Q: The target is a head-tail adaptor protein, with this sequence: MKKRFATYTDGVLWVCEQTAGKSDFGAVKNARAGSDIKQIEKLNYQEMSKRDQDQDFANSQGRTLSMKVRCLLRPWVTKLNIVKIDETLYSIINVDFDRASRVMYLYLEEVRKL

The starting minibinder is: SIDAEIANAEGLTEEQLEDLFDRLIRETIAEYEAEGASEEQLSFALDQSASDYRYYRDRIRAQ

Co-folded model of the target and the binder:
């Protein structure tokens, strides 16, 4: 049996922040592409199957779960961060840290395509 | 699991520990290569593996 660290083979994402002094995340839909968003760190990710209770949780908050991913744990990441995958921006519905496995799960809602 | 490997690593010499982690990293990169990872993905996988190595090595030494 091969022994290895955790892998995240489905692609790369950017964890981003809103530029200081700009409007809240809602204004991102109307901003010039990339001008209000600062890319902070790039991570490999693995897309995860969405569970019914994941969808129900998002819907109970008036949100839509577009994608669920896992990646290397970064404790500084919060729901205020933005995720960019390819040409699509996502807001973060929830961050779930699994510190024992050094993994975080990001529950993503698509905001707009760039 | 990696946790079981770490629990059993306490008695290893520095060289044996480095050899263990070299193999873990090689197997990790091999998995990315098998999945057709891009050069960018491999670059981040190496960075993540180095972080994992330092984290687990520090844990073993703290025991």
């Amino acid at each position: 049996m091969k022994k290895r660290f955790a892998t995240y083979t489905d692609g790369v994402l950017w964890v981003c922040e809103q530029t200081a002094g700009k409007s809240d995340f809602g204004a991102v839909k109307n901003a010039r592409a990339g001008s209000d968003i600062k890319q902070i760190e790039k991570l490999n990710y693995q897309e995860m199957s969405k569970r019914d209770q994941d969808q129900d949780f998002a819907n109970s908050q008036g949100r839509t779960l577009s994608m669920k991913v896992r990646c290397l744990l970064r404790p500084w990441v919060t729901k205020l961060n933005i995720v960019k995958i390819d040409e699509t921006l996502y807001s973060i519905i929830n961050v779930d840290f699994d510190r024992a496995s050094r993994v975080m799960y990001l529950y993503l809602e698509e905001v707009r395509k760039l | 699991s990696i946790d079981a490997e770490i629990a059993n690593a306490e008695g290893l010499t520095e060289e044996q520990l480095e050899d263990l982690f070299d193999r873990l990293i090689r197997e990790t990169i091999a998995e990315y290569e098998a999945e057709g990872a891009s050069e960018e993905q491999l670059s981040f996988a190496l960075d993540q593996s180095a972080s994992d190595y330092r984290y687990y090595r520090d844990r073993i030494r703290a025991q």

A: All structures and outcomes here are model-based predictions, untested by experiment.

Q: What does the binder mutation E31D do?

A: It comes out far behind in the prediction. E31, in helix 2, rests against target R4 and T7, while the aspartate variant has no reliable docked position. The charge is unchanged, so the shorter reach may be responsible.

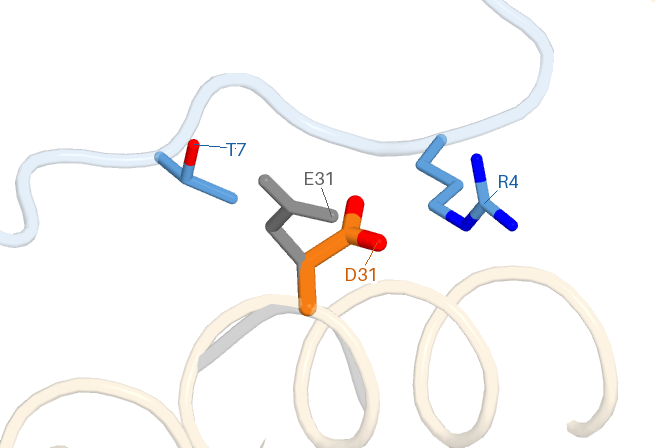
E31D near target R4 and T7, with the old side chain gray, the new one orange and target residues blue. The close-ups each come from a single predicted structure, whose polar contacts are dashed; the text goes by what most predictions agree on, which may be fewer bonds.

Q: And F44I, in helix 3?

A: It ranks higher and becomes the running best. Phenylalanine touches target V12 and K42; isoleucine keeps those and adds L43 and N44, although binder E40 stops packing against K42. A compact, branched hydrophobe probably fits these strands more closely than a flat ring.

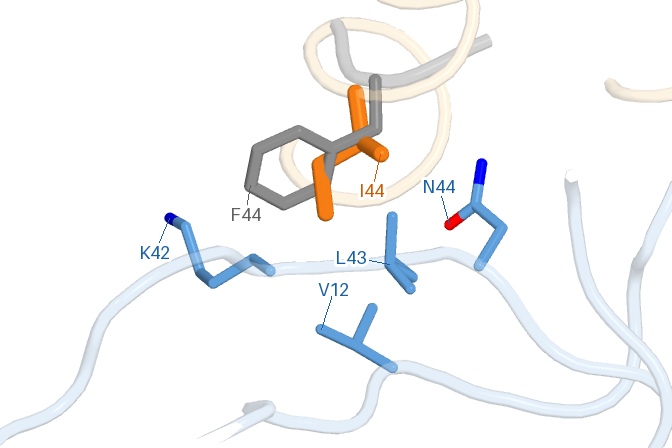
F44I with target V12, K42, L43 and N44.

Q: What about adding L24Y and Q41R?

A: The pair is expected to help and is carried forward. In helix 2, L24 lies against target K3 and F5, whereas tyrosine hydrogen-bonds to target R102. In helix 3, arginine trades glutamine's hydrogen bond to the target's T9 backbone for one to T7's, and stays bonded to N44. The binder shifts: its D3 gains a salt bridge with R102, while its F21, I25 and T28 lose contacts with F5. Neither mutation can be credited alone.

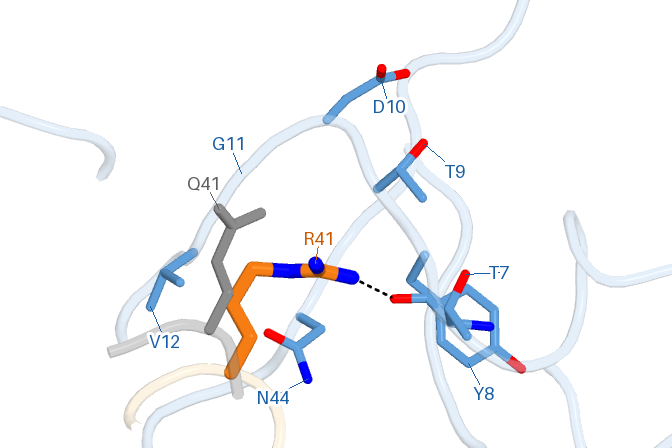
Q41R with target T7 through V12 and N44.

Q: How does A37R fare?

A: It ranks far lower. This alanine, in a binder loop, has no lasting target contact, and arginine leaves the docking uncertain. The contacts don't explain why.

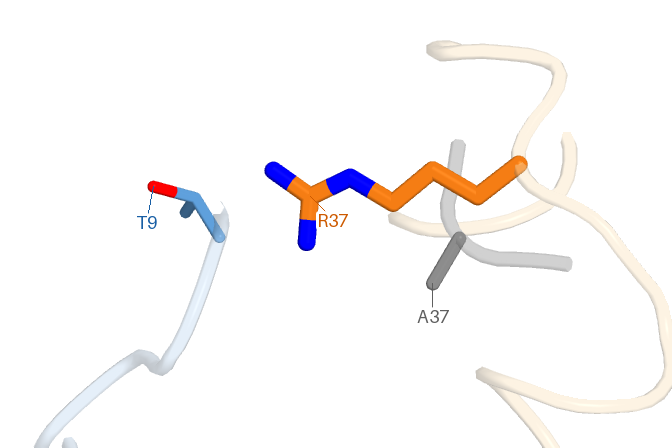
A37R near target T9.

Q: What happens with D52E, in helix 3?

A: It is computed to be strongly unfavorable. Aspartate forms salt bridges with target R74 and R102, but glutamate keeps only R102, and binder E35 loses its hydrogen bond to target T7. The extra carbon seems to misplace the charge between the arginines.

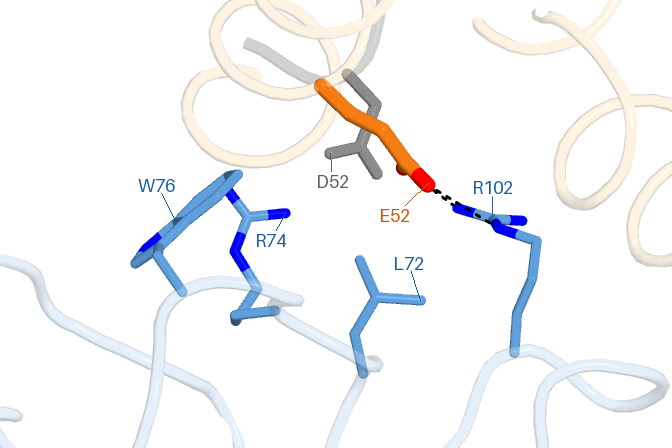
D52E with target L72, R74, W76 and R102.

Q: And E31R together with Y55Q?

A: This step falls far behind, with no dependable placement. In the running best, E31 only grazes target T7, and Y55, in helix 3, leans on target W76. Adding positive charge near the target's basic N-terminus or removing the aromatic ring could each be costly.

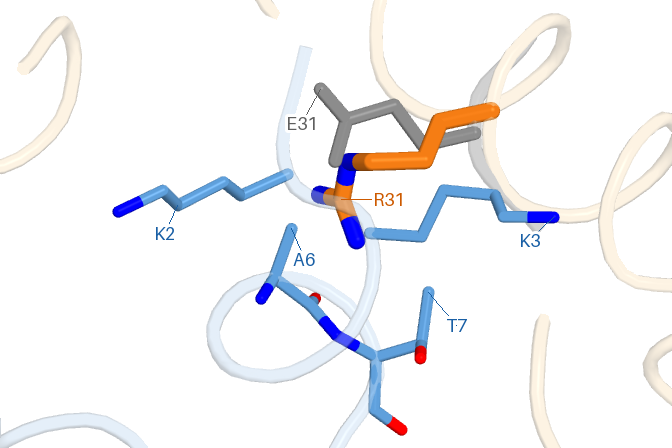
E31R, overlaid on the earlier pose, with target K2, K3, A6 and T7.

Q: What does Q48F do in helix 3?

A: It is expected to hurt badly. Glutamine sits against target L72 and R74, while phenylalanine yields no trustworthy complex. The rigid ring may be too bulky here.

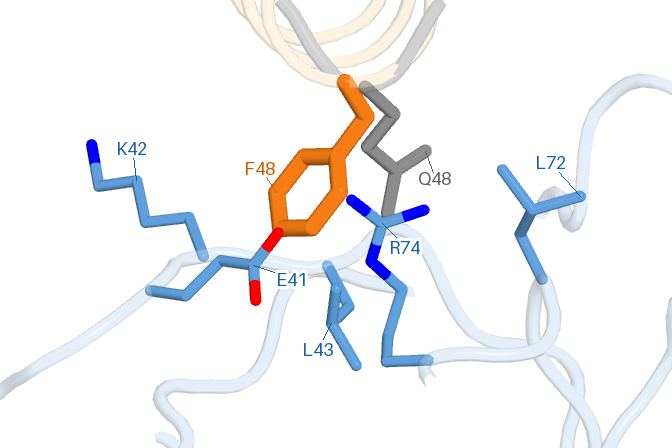
Q48F, overlaid on the earlier pose, with target E41, K42, L43, L72 and R74.

Q: How about D3E with I44Q?

A: Together they rank much lower, and the docking becomes uncertain. D3, in helix 1, touches target S101 and pairs with R102, while I44 covers the patch around target V12. Lengthening the acid or making the hydrophobe polar might be to blame.

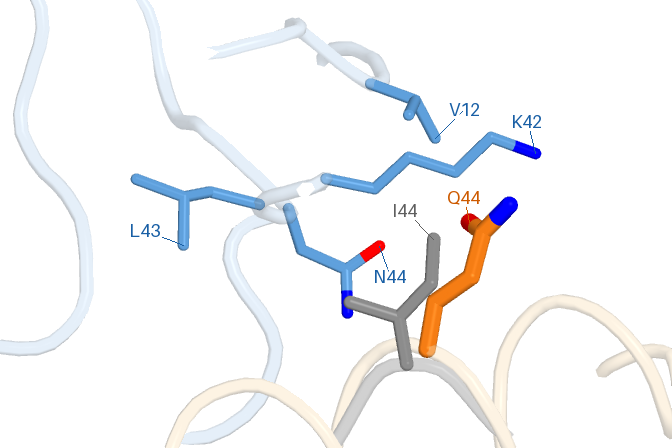
I44Q, overlaid on the earlier pose, with target V12, K42, L43 and N44.

Q: And Y24N with A34V, both in helix 2?

A: The prediction puts them well behind. Asparagine merely brushes target R4 and R102, losing tyrosine's hydrogen bond to R102, and binder E35 loses its bond to target T7. Position 34 has no lasting contact either way, so the short asparagine is the likelier cause, though it isn't isolated.

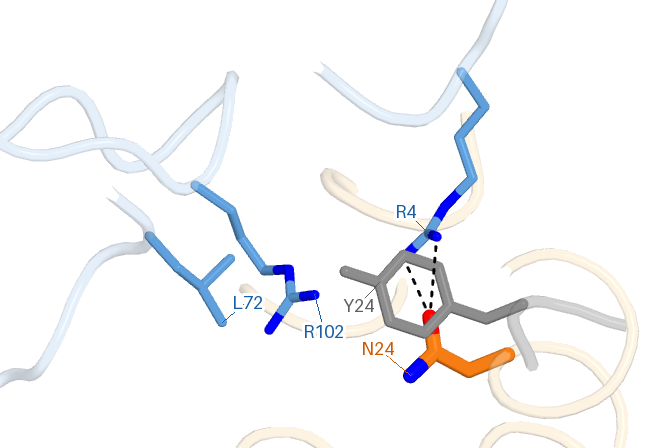
Y24N with target R4, L72 and R102.

Q: What comes of A7N with E35M?

A: They are computed to be very unfavorable. In helix 1, alanine hardly reaches target R99 and R102, whereas asparagine bonds to R99's backbone and touches R102. In helix 2, however, methionine cannot replace glutamate's hydrogen bond to target T7, and binder Y32 also lets go of T7. Those losses may outweigh the gains, which include a salt bridge from binder D3 to target R4.

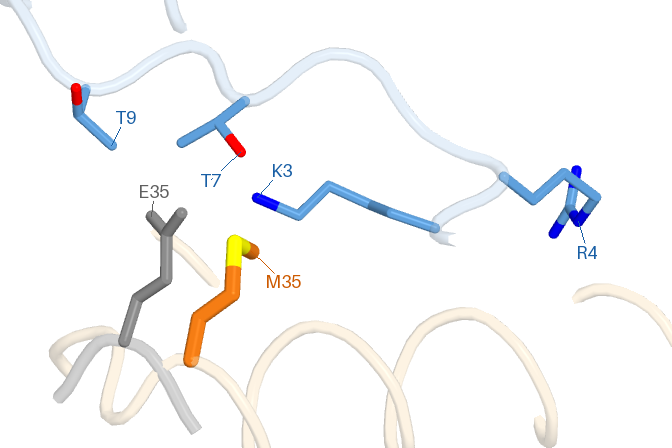
E35M with target K3, R4, T7 and T9.

Q: And A7H on its own?

A: It ranks far lower. Histidine settles against target R99, which alanine only skims, and the binder shifts. The larger side chain may push it out of a better arrangement.

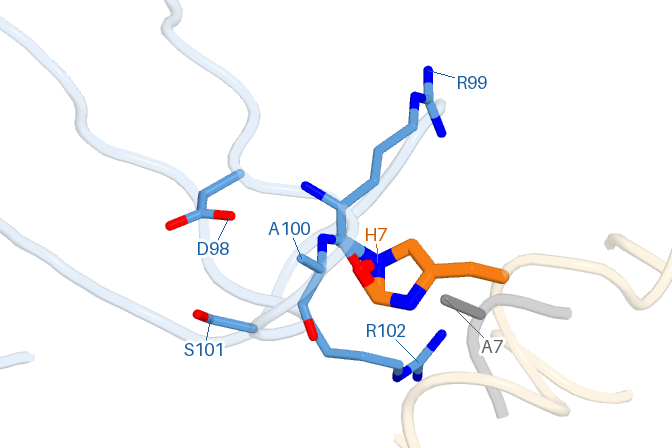
A7H with target D98, R99, A100, S101 and R102.

Q: What about Y32N, in helix 2?

A: It is expected to hurt considerably. Tyrosine lies against target T7 and hydrogen-bonds to its backbone and to target N44; asparagine holds on to neither. Binder E35 and R41 also lose their bonds to T7, suggesting that the tyrosine supports a wider network.

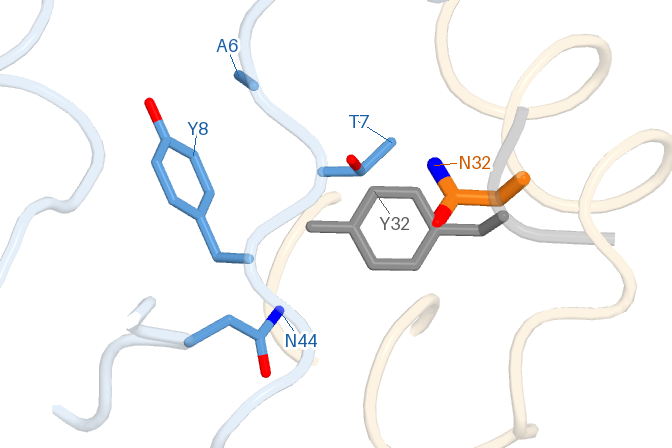
Y32N with target A6, T7, Y8 and N44.

Q: How do I6L and I44K fare together?

A: They come out far behind, without a credible docked position. I6, in helix 1, normally rests on target R102. Leucine changes its shape, while lysine puts a positive charge beside target K42. The lysine looks more disruptive, but this step cannot separate them.

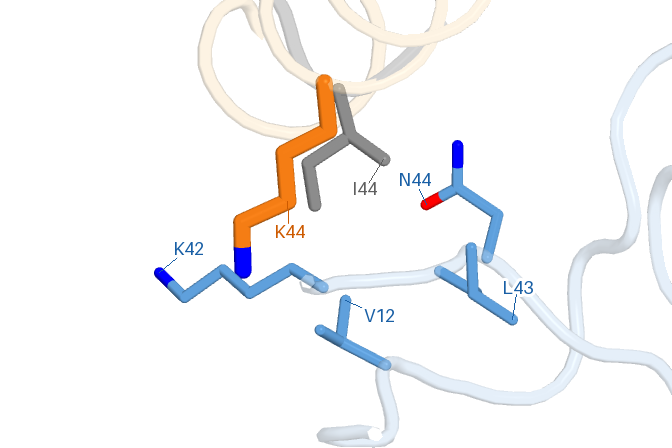
I44K, overlaid on the earlier pose, with target V12, K42, L43 and N44.

Q: What does Q48R do?

A: It ranks much lower, and no reliable complex emerges. Glutamine fits against target L72 and R74; arginine may be crowded there and repelled by R74.

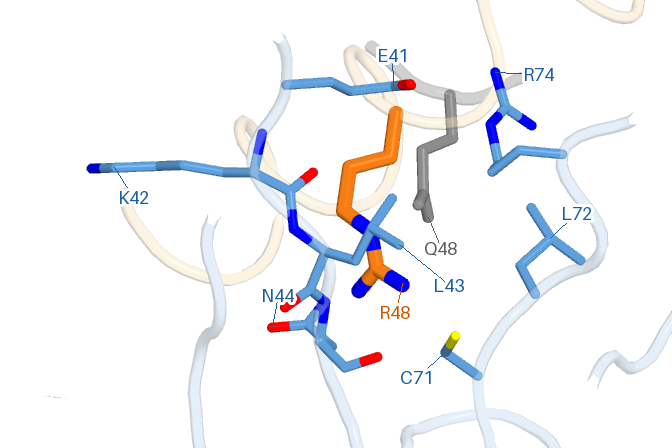
Q48R, overlaid on the earlier pose, with target E41 through N44, C71, L72 and R74.

Q: And E31K?

A: It is computed to be highly unfavorable, leaving the placement unresolved. Glutamate's light touch on target T7 explains little, but reversing the charge near the target's basic N-terminus plausibly causes repulsion.

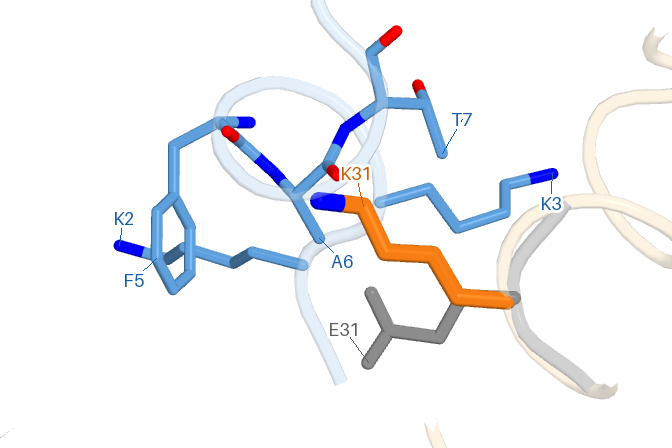
E31K, overlaid on the earlier pose, with target K2, K3, F5, A6 and T7.

Q: What about Q48N?

A: It comes out ahead in the prediction and becomes the running best. Asparagine keeps glutamine's contact with target L72, gives up R74, and hydrogen-bonds to target E41 and the K42 backbone. Binder S51 loses its bond to R74. The shorter amide appears to meet the strand neatly, where larger side chains may lack room.

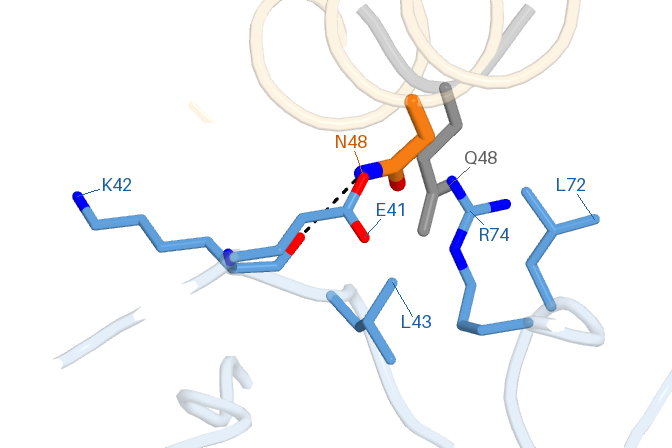
Q48N with target E41, K42, L43, L72 and R74.

Q: And E31I with I44Y?

A: The pair ranks far lower. Isoleucine 31 touches target F5, as glutamate now does, but carries no charge. Tyrosine 44 keeps target V12, K42 and N44 but misses L43, and binder E40 loses its salt bridge to K42. A ring again seems to fit less well, though either mutation could be responsible.

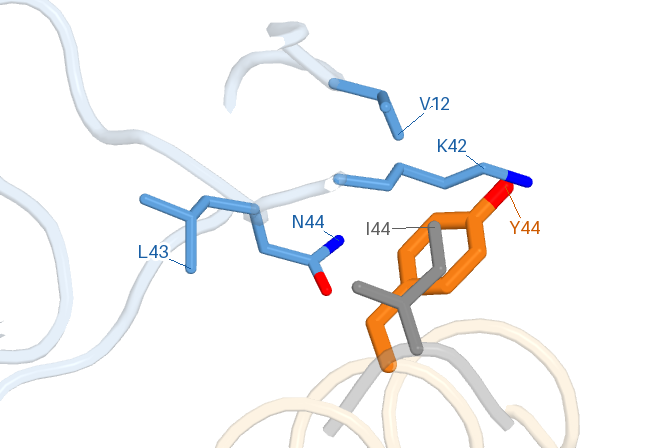
I44Y with target V12, K42, L43 and N44.

Q: What happens with Y24F and I44H?

A: They are expected to hurt greatly, and the docking is uncertain. Y24 rests on target F5 and bonds to R102 through a hydroxyl that phenylalanine lacks. Histidine puts a polar ring where I44 fits the strands. Both could contribute.

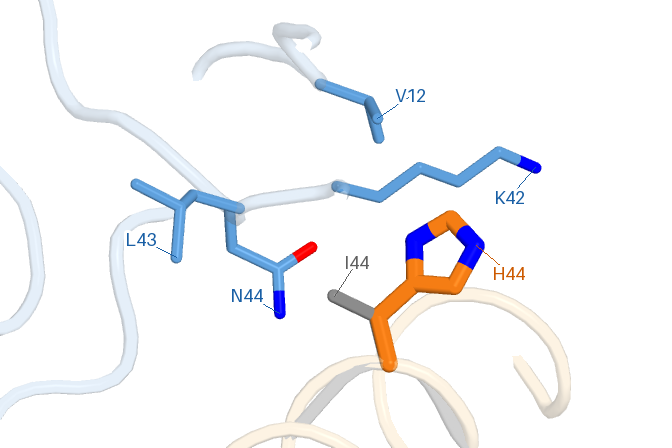
I44H, overlaid on the earlier pose, with target V12, K42, L43 and N44.

Q: Which design is best overall?

A: The one carrying L24Y, Q41R, F44I and Q48N. It ranks far above the start, with a confidently predicted interface: SIDAEIANAEGLTEEQLEDLFDRYIRETIAEYEAEGASEERLSIALDNSASDYRYYRDRIRAQ

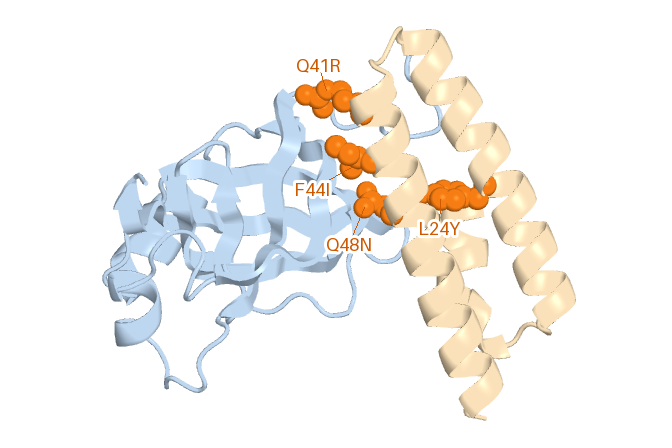
The final complex, with the target pale blue, the binder pale orange and the changed side chains as orange spheres.

Q: What does this target want from a binder?

A: Along the target's strands, the predictions favor a compact, branched hydrophobe at binder position 44, against V12 and K42 through N44, and a short amide at 48, bonding to E41 and the K42 backbone. Around target R74 and R102, they favor aspartate at 52. Binder D3 and Y24 also engage R102, and Y55 rests on target P75 and W76, though their support comes from paired mutations. Near the target's N-terminal loop, they favor glutamate at 31 and tyrosine at 32, with binder E35 and R41 adding hydrogen bonds.

The predictions argue against large side chains at 48, histidine at 7, arginine at 37, positive charge at 31, and changing the length of the acids at 31 and 52. Rings and polar residues at 44 also look unpromising, although most appear alongside another mutation.